The target was ATP phosphoribosyltransferase from Anaeromyxobacter dehalogenans.

Target sequence: MPGTSELITVAVPKGRLLQESSALFERALGVSPRKLLEGTRKLAADAPEAGLRFISIRAGDVASYVEHGAAEVGIVGLDVLREEPRDLYEPLDLGIGRCTVIVARPKGARPLPRGVAPRVATKYLSLAARHFAAKGVPAEIIPLHGSIEVAPSLGLADTIVDITETGETLRANGLVIEEKVLEVSARLVVNRVALKLHPERLRLLIEALRAAVAAADAEAR

Starting minibinder: SNAQQNFMQKLMAKLPIDEMRAILIDPRFQVLAEELDEAADDPFATLEEIDDLMEQVGDVVKSLVAPENVQIVDDIVEEVMEEHHNQ

Predicted complex (target, then binder):
Amino acid sequence: MPGTSELITVAVPKGRLLQESSALFERALGVSPRKLLEGTRKLAADAPEAGLRFISIRAGDVASYVEHGAAEVGIVGLDVLREEPRDLYEPLDLGIGRCTVIVARPKGARPLPRGVAPRVATKYLSLAARHFAAKGVPAEIIPLHGSIEVAPSLGLADTIVDITETGETLRANGLVIEEKVLEVSARLVVNRVALKLHPERLRLLIEALRAAVAAADAEAR
Amino acid sequence: SNAQQNFMQKLMAKLPIDEMRAILIDPRFQVLAEELDEAADDPFATLEEIDDLMEQVGDVVKSLVAPENVQIVDDIVEEVMEEHHNQ
């Protein structure tokens, strides 16, 4: 339909979630963010037949873009949302990007001496702090963004909090999962003001994606 | 990423533990490691962009090791880049 005067902007994260979310959009609406963006070699692409504009940005920036209205809709991992909560509407679990935030330690490591706070290497400062506080364990958080898995073998940490899908990297570093902190999947998020301004258009988008998620789940069974 | 994990494992096999600790906690290394992970996950990143990031990582790591270990770092960076080109 020509004549859509304003497109709903959907922020999709770079990386693996771009691929997986594109499959859902293609099922729901016949448009693929990945294919459209590949065709333009740009960070933005329009799908006027669906009333949408896609922007591809860093995964860590999506929630901020949506909260502040640079995009009306976004796709965000639950780890991001729980690490730094934002004022967003979360109407739908997309069921993609499944992974787990976990506590891991070296296999066979001896317990720490009584009264010694564990040193925890992680990029998930808030999730880790809350997790250990809830257990009554005063932990020393050591912020690291990359190569977290090697910190224990280098004597820089006693344990890590990190995200894992298969556990391969953990095993390669002699680590075993001790606890689960958070089961993660990607969430659809919506700007609260946009929801008030475009309630019918956003409702239709949410319901189309909900049906696509349900269909994808039925096929995986 | 598997590439960053592979790089760190190769370094750990050949460098003293004190140098490895200095590398891991160095703020420049941490920024570049994050950039490398993002580029490795980006389907639009070019081999040239990834090679440039690996060279920058190598430069930071060489600044943190003893002079006799500089060639070890260069060899490992080249090996990792060659492995990536052959994927």
């Amino acid at each position: 339909m020509p004549g859509t005067s304003e497109l709903i902007t959907v922020a999709v994260p770079k990386g693996r979630l771009l691929q997986e979310s594109s499959a859902l959009f293609e099922r729901a609406l016949g448009v693929s963010p990945r294919k459209l963006l590949e065709g333009t070699r740009k960070l933005a692409a329009d799908a006027p037949e669906a009333g949408l504009r896609f922007i591809s940005i860093r995964a860590g920036d999506v929630a901020s873009y949506v909260e502040h209205g640079a995009a009306e809709v976004g796709i965000v991992g639950l780890d991001v949302l729980r690490e730094e909560p934002r004022d967003l509407y979360e109407p739908l679990d997309l069921g993609i990007g499944r992974c787990t935030v976990i506590v891991a330690r070296p296999k066979g490591a001896r317990p720490l001496p009584r009264g010694v706070a564990p040193r925890v290497a992680t990029k998930y400062l808030s999730l880790a702090a809350r997790h250990f506080a809830a257990k009554g364990v005063p932990a020393e958080i050591i912020p690291l963004h990359g190569s977290i898995e090697v910190a224990p073998s280098l004597g820089l940490a006693d344990t890590i909090v990190d995200i894992t899908e298969t556990g391969e990297t953990l095993r390669a570093n002699g680590l075993v999962i001790e606890e689960k902190v958070l089961e993660v999947s990607a969430r659809l998020v919506v700007n609260r003001v946009a929801l008030k301004l475009h309630p019918e258009r956003l409702r239709l988008l949410i319901e189309a994606l909900r049906a696509a998620v349900a269909a994808a789940d039925a096929e995986a069974r | 990423s598997n590439a960053q994990q592979n790089f760190m494992q190769k370094l750990m096999a050949k460098l003293p533990i004190d140098e490895m600790r200095a590398i891991l906690i160095d703020p420049r290394f941490q920024v570049l490691a994050e950039e490398l992970d993002e580029a490795a996950d980006d389907p639009f990143a070019t081999l040239e962009e990834i090679d440039d990031l690996m060279e920058q990582v190598g430069d930071v790591v060489k600044s943190l090791v003893a002079p006799e270990n500089v060639q070890i770092v260069d060899d490992i960076v080249e090996e990792v880049m060659e492995e990536h080109h052959n994927q």

Every structure and outcome here reflects a computed view of the interface, not a laboratory measurement.

The first round made the change Ser1→Leu at the binder's N-terminus, where serine had no lasting contact with the target. Afterward, the binder was predicted to bind more tightly, and it became the incumbent, the best design so far. Leu1 rested against target Ala172, suggesting that the larger nonpolar side chain covered a helical surface that serine had left open.

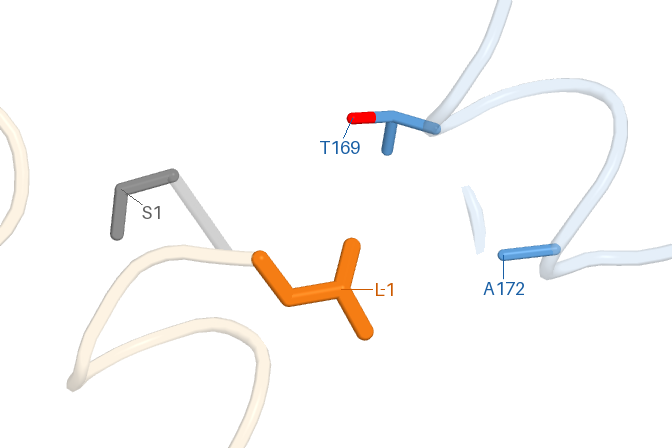
Ser1→Leu beside target Thr169 and Ala172, with the old side chain gray, the new one orange and target residues blue. Each close-up shows one of several predicted models, with close polar atoms joined by dashes; a bond that most other predictions lack is treated as absent in the text.

The second round tried Met20→Trp/Leu24→Met in binder helix 2. Met20 had touched target Leu154, while Leu24 lay among target Leu144, Ser147, Val150, Ala151, Leu154 and Leu156. The prediction: a far worse binder, which was set aside. Trp20 still met Leu154, but Met24 lost Leu144 and Ala151. Branched leucine may fill this hydrophobic patch better, although tryptophan's bulk could also have been responsible.

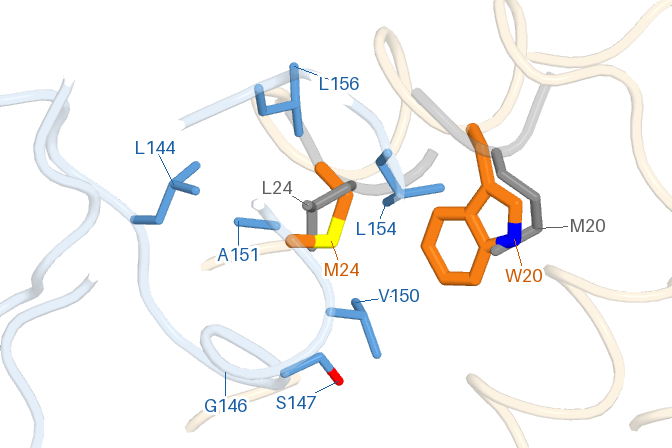
Met20→Trp/Leu24→Met with target Leu144, Val150, Ala151, Leu154 and Leu156.

In the third round, Gln4→Met replaced a residue of binder helix 1 that had hydrogen-bonded to target Ser147. Built from the incumbent, this variant was modelled as the slightly stronger binder and was kept. Met4 only grazed Ser147, but binder Met8 gained contact with target Val150. Better nonpolar packing nearby may have outweighed the lost bond.

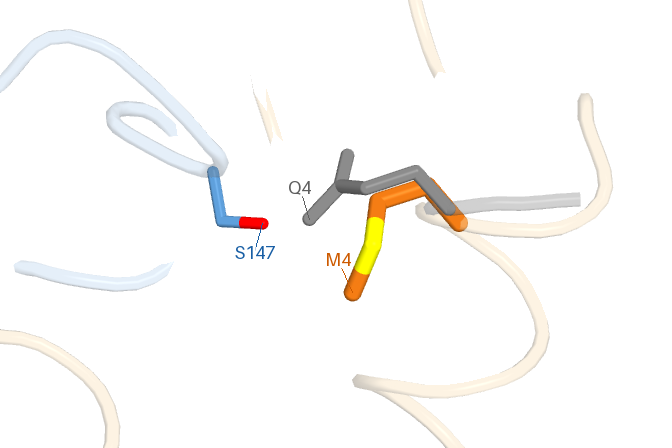
Gln4→Met beside target Ser147.

The fourth round brought Glu34→Lys/Asp42→Asn. Glu34, in binder helix 3, had leaned on target His145, and the loop residue Asp42 had brushed target Lys14 and Gly15. Predicted engagement of the target waned, and the incumbent stayed. Lys34 and Asn42 remained by His145 and Gly15, respectively, while binder Leu1 and Met8 lost packing. Both changes removed negative charge, plausibly a drawback near target Lys14, Arg58 and Lys123.

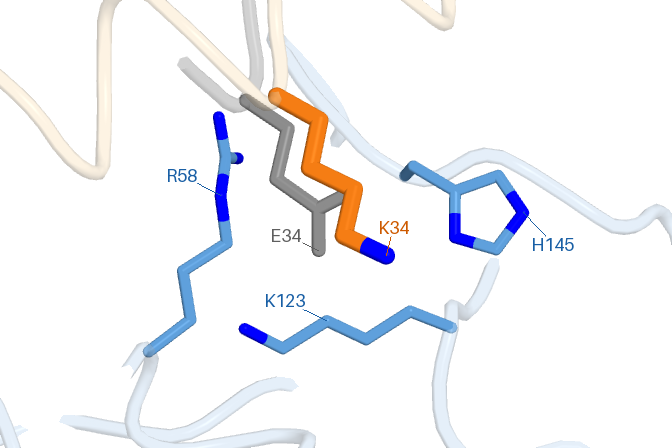
Glu34→Lys with target Arg58, Lys123 and His145.

The fifth round made Asp74→Glu in binder helix 5, at a position with no regular target partner. The binder carrying it roughly matched the incumbent in computed binding and was not adopted. Glu74 also stayed clear of the target. Salt bridges appeared elsewhere, from binder Glu34 to target Arg58 and binder Asp41 to target Arg16, without evident benefit.

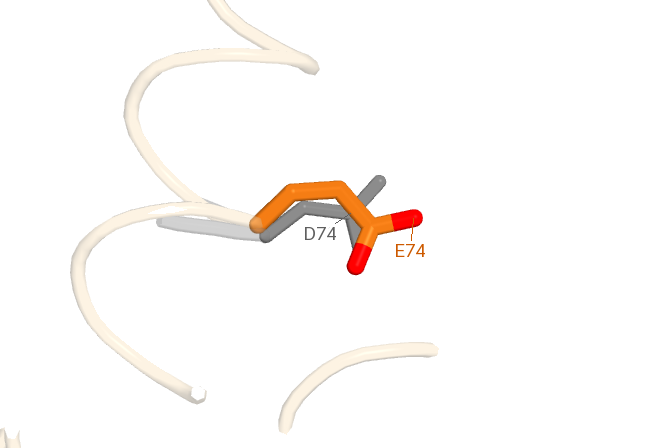
Asp74→Glu, with no target residue near enough to be drawn.

In the sixth round, Met12→Leu altered a side chain of binder helix 1 that had lain against target Val150 and Leu154. The variant was expected to keep about the same affinity, and Met12 stayed. Leu12 touched only Val150, and binder Leu24 lost some packing while Leu1 reached target Glu168. The position apparently tolerated either nonpolar residue.

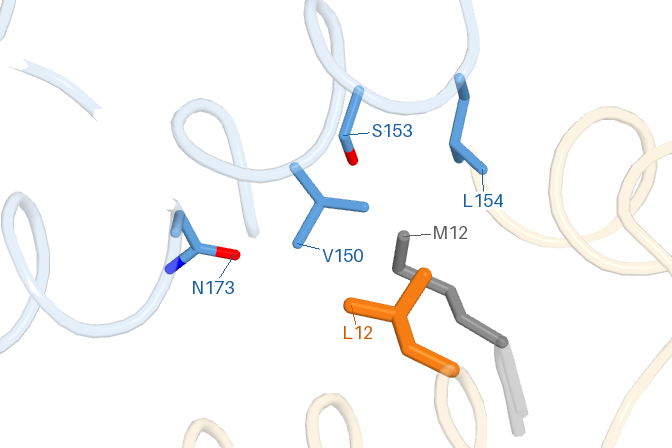
Met12→Leu with target Val150, Ser153, Leu154 and Asn173.

The seventh round tested Arg21→Trp in binder helix 2. Arginine had lain along target Leu154 and Leu156 and hydrogen-bonded to the Leu154 backbone. After the change, the binder was predicted to bind more loosely, so Arg21 was retained. Trp21 kept only the Leu156 contact. The rigid ring probably could not reproduce arginine's pairing of a flexible nonpolar stem with a hydrogen-bonding tip.

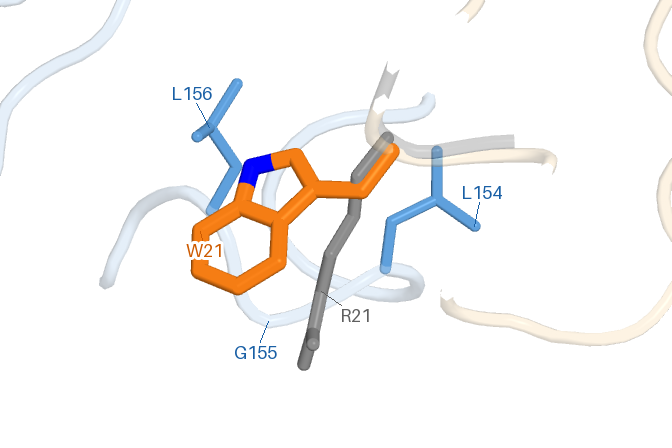
Arg21→Trp with target Leu154, Gly155 and Leu156.

The eighth round made Gln30→His in binder helix 3, where glutamine had touched target Leu144 and hydrogen-bonded to the backbone of target His145 and Gly146. The computed result: a much worse binder, which was dropped. His30 sat against Leu144 and His145 but formed neither backbone bond. Glutamine's reach and amide geometry seemed to suit this target loop in a way that the imidazole ring did not.

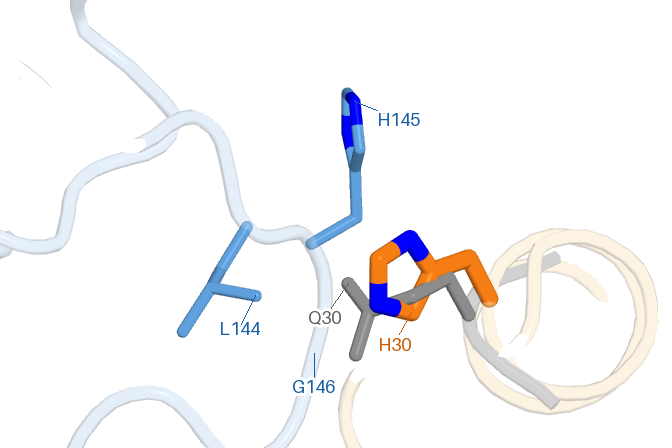
Gln30→His with target Leu144, His145 and Gly146.

The ninth round combined Asp37→Asn/Phe44→Asp. Asp37, in binder helix 3, had skimmed target Ser147, while the loop residue Phe44 had rested on target Leu18, Leu37 and Glu38. Built from the incumbent, the variant was predicted to be the stronger binder and took its place. Asn37 hydrogen-bonded to the backbone of target Gly146, which binder Gln30 released, and Asp44 formed a salt bridge with target Arg34. Binder Glu34 also paired with target Lys123. These polar links may have more than repaid the lost aromatic packing, though neither change was tested alone.

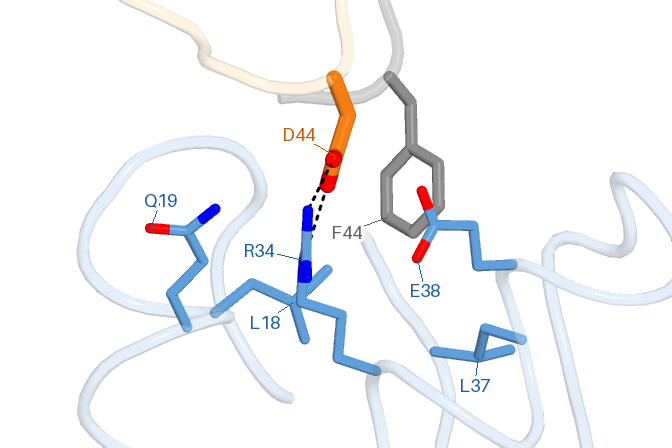
Phe44→Asp with target Leu18, Gln19, Arg34, Leu37 and Glu38.

The tenth round tried Met4→Gln/Ala33→Val. Met4 had lightly touched target Ser147, and Ala33, in binder helix 3, had sat against target Gly146. Modelled engagement weakened, and the pair was discarded. Gln4 regained its Ser147 hydrogen bond and Val33 still met Gly146, but binder Leu1 and Gln5 lost contacts with the target helix bearing Glu168, Thr169 and Ala172. The reversion probably cost a little, given the third round, and valine may have crowded the target loop.

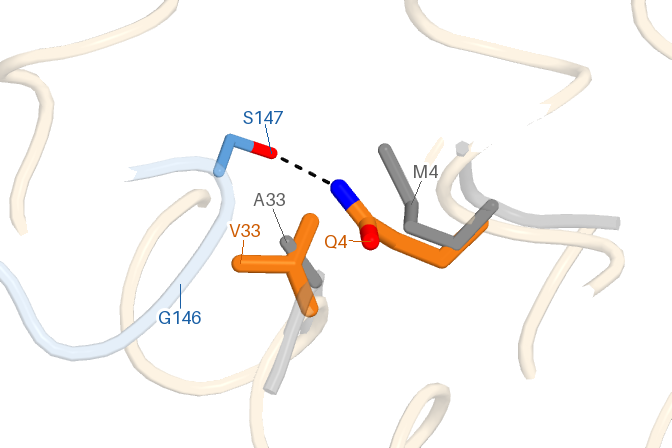
Met4→Gln/Ala33→Val with target Gly146 and Ser147.

In the eleventh round, Met4→Gln/Asp44→Phe replaced the methionine near target Ser147 and the aspartate paired with target Arg34. The binder carrying both underperformed the incumbent in predicted binding and was not kept. Gln4 again bonded to Ser147, and Phe44 returned to target Leu18, Leu37 and Glu38 at the expense of the salt bridge. This fitted a preference for aspartate at position 44, although the accompanying change left its share uncertain.

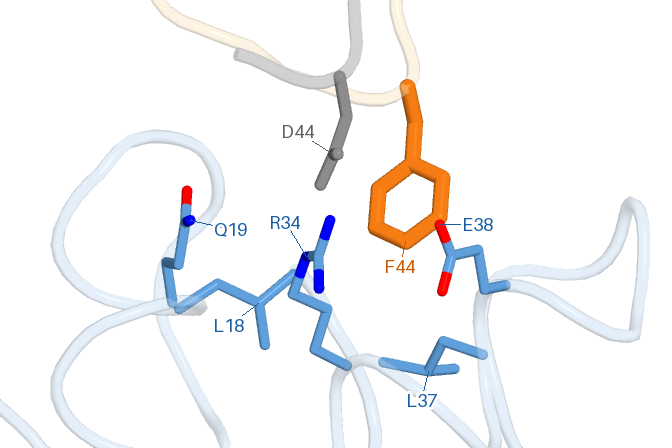
Asp44→Phe with target Leu18, Gln19, Arg34, Leu37 and Glu38.

The twelfth round made Lys14→Ala in binder helix 1, where lysine had no persistent contact with the target. Affinity was expected to remain about the same, and the incumbent stood. Ala14 likewise found no partner, which probably explained why shortening the side chain mattered little.

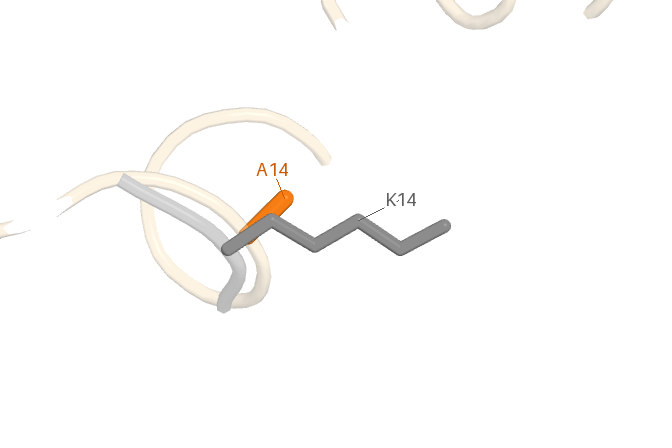
Lys14→Ala, with no target residue within drawing range.

The thirteenth round tested Met20→Leu in binder helix 2, where methionine had touched target Leu154. After this change, the binder was predicted to bind much as before, and Met20 was retained. Leu20 made the same contact, so a medium-sized aliphatic side chain appeared sufficient.

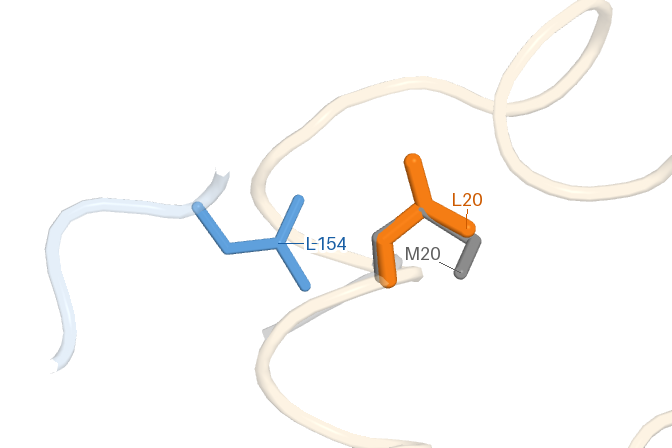
Met20→Leu beside target Leu154.

The fourteenth round combined Ile17→Trp/Arg21→Tyr in the same helix. Both old residues had touched target Leu154, with Arg21 also bonding to its backbone and reaching target Leu156. The prediction: a far poorer binder, which left the incumbent in place. Tyr21 kept the packing but lost the hydrogen bond, while Trp17 touched Leu154 and bonded to its backbone instead. Binder Met12 and Leu24 lost contacts, suggesting that the two rings disturbed the surrounding fit.

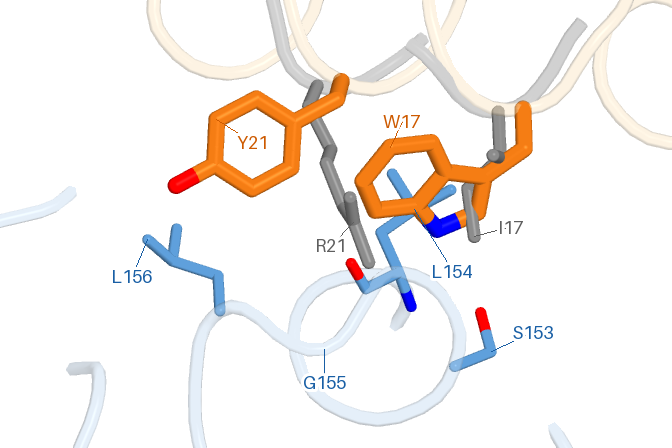
Ile17→Trp/Arg21→Tyr with target Ser153, Leu154, Gly155 and Leu156.

The best design in the series was that of the ninth round, carrying Ser1→Leu/Gln4→Met/Asp37→Asn/Phe44→Asp. It was predicted to bind far better than the start, and its interface was modelled with confidence.

Final sequence: LNAMQNFMQKLMAKLPIDEMRAILIDPRFQVLAEELNEAADDPDATLEEIDDLMEQVGDVVKSLVAPENVQIVDDIVEEVMEEHHNQ

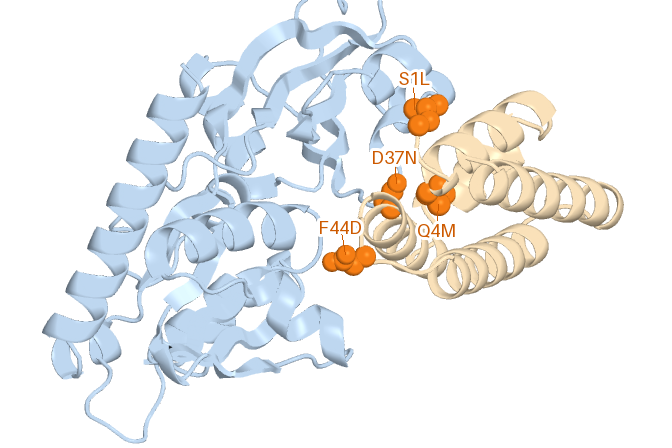
The whole final complex, with the target pale blue, the binder pale orange and the side chains that differ from the start as orange spheres.

Overall, the predictions favored medium-sized nonpolar side chains over the target patch around Val150, Leu154 and Leu156. Binder Leu24 lay at its center, flanked by Met12, Ile17 and Met20, with leucine tolerated at 12 or 20. Arg21 supplied both packing and a backbone hydrogen bond. Leucine at binder position 1 extended the packing to target Ala172, and methionine had a slight edge over glutamine at 4.

Along target His145 and Gly146, the favored design placed amides at binder positions 30 and 37 and a small alanine at 33. Acidic residues at binder positions 34, 38 and 44 faced target Lys123, Arg58 and Arg34, respectively. The predictions argued against histidine at 30 and tryptophan at 21. On the evidence of paired changes only, they also disfavored adding other aromatic bulk to helix 2, replacing Leu24 or Ala33, and removing negative charge at 34, 42 or 44.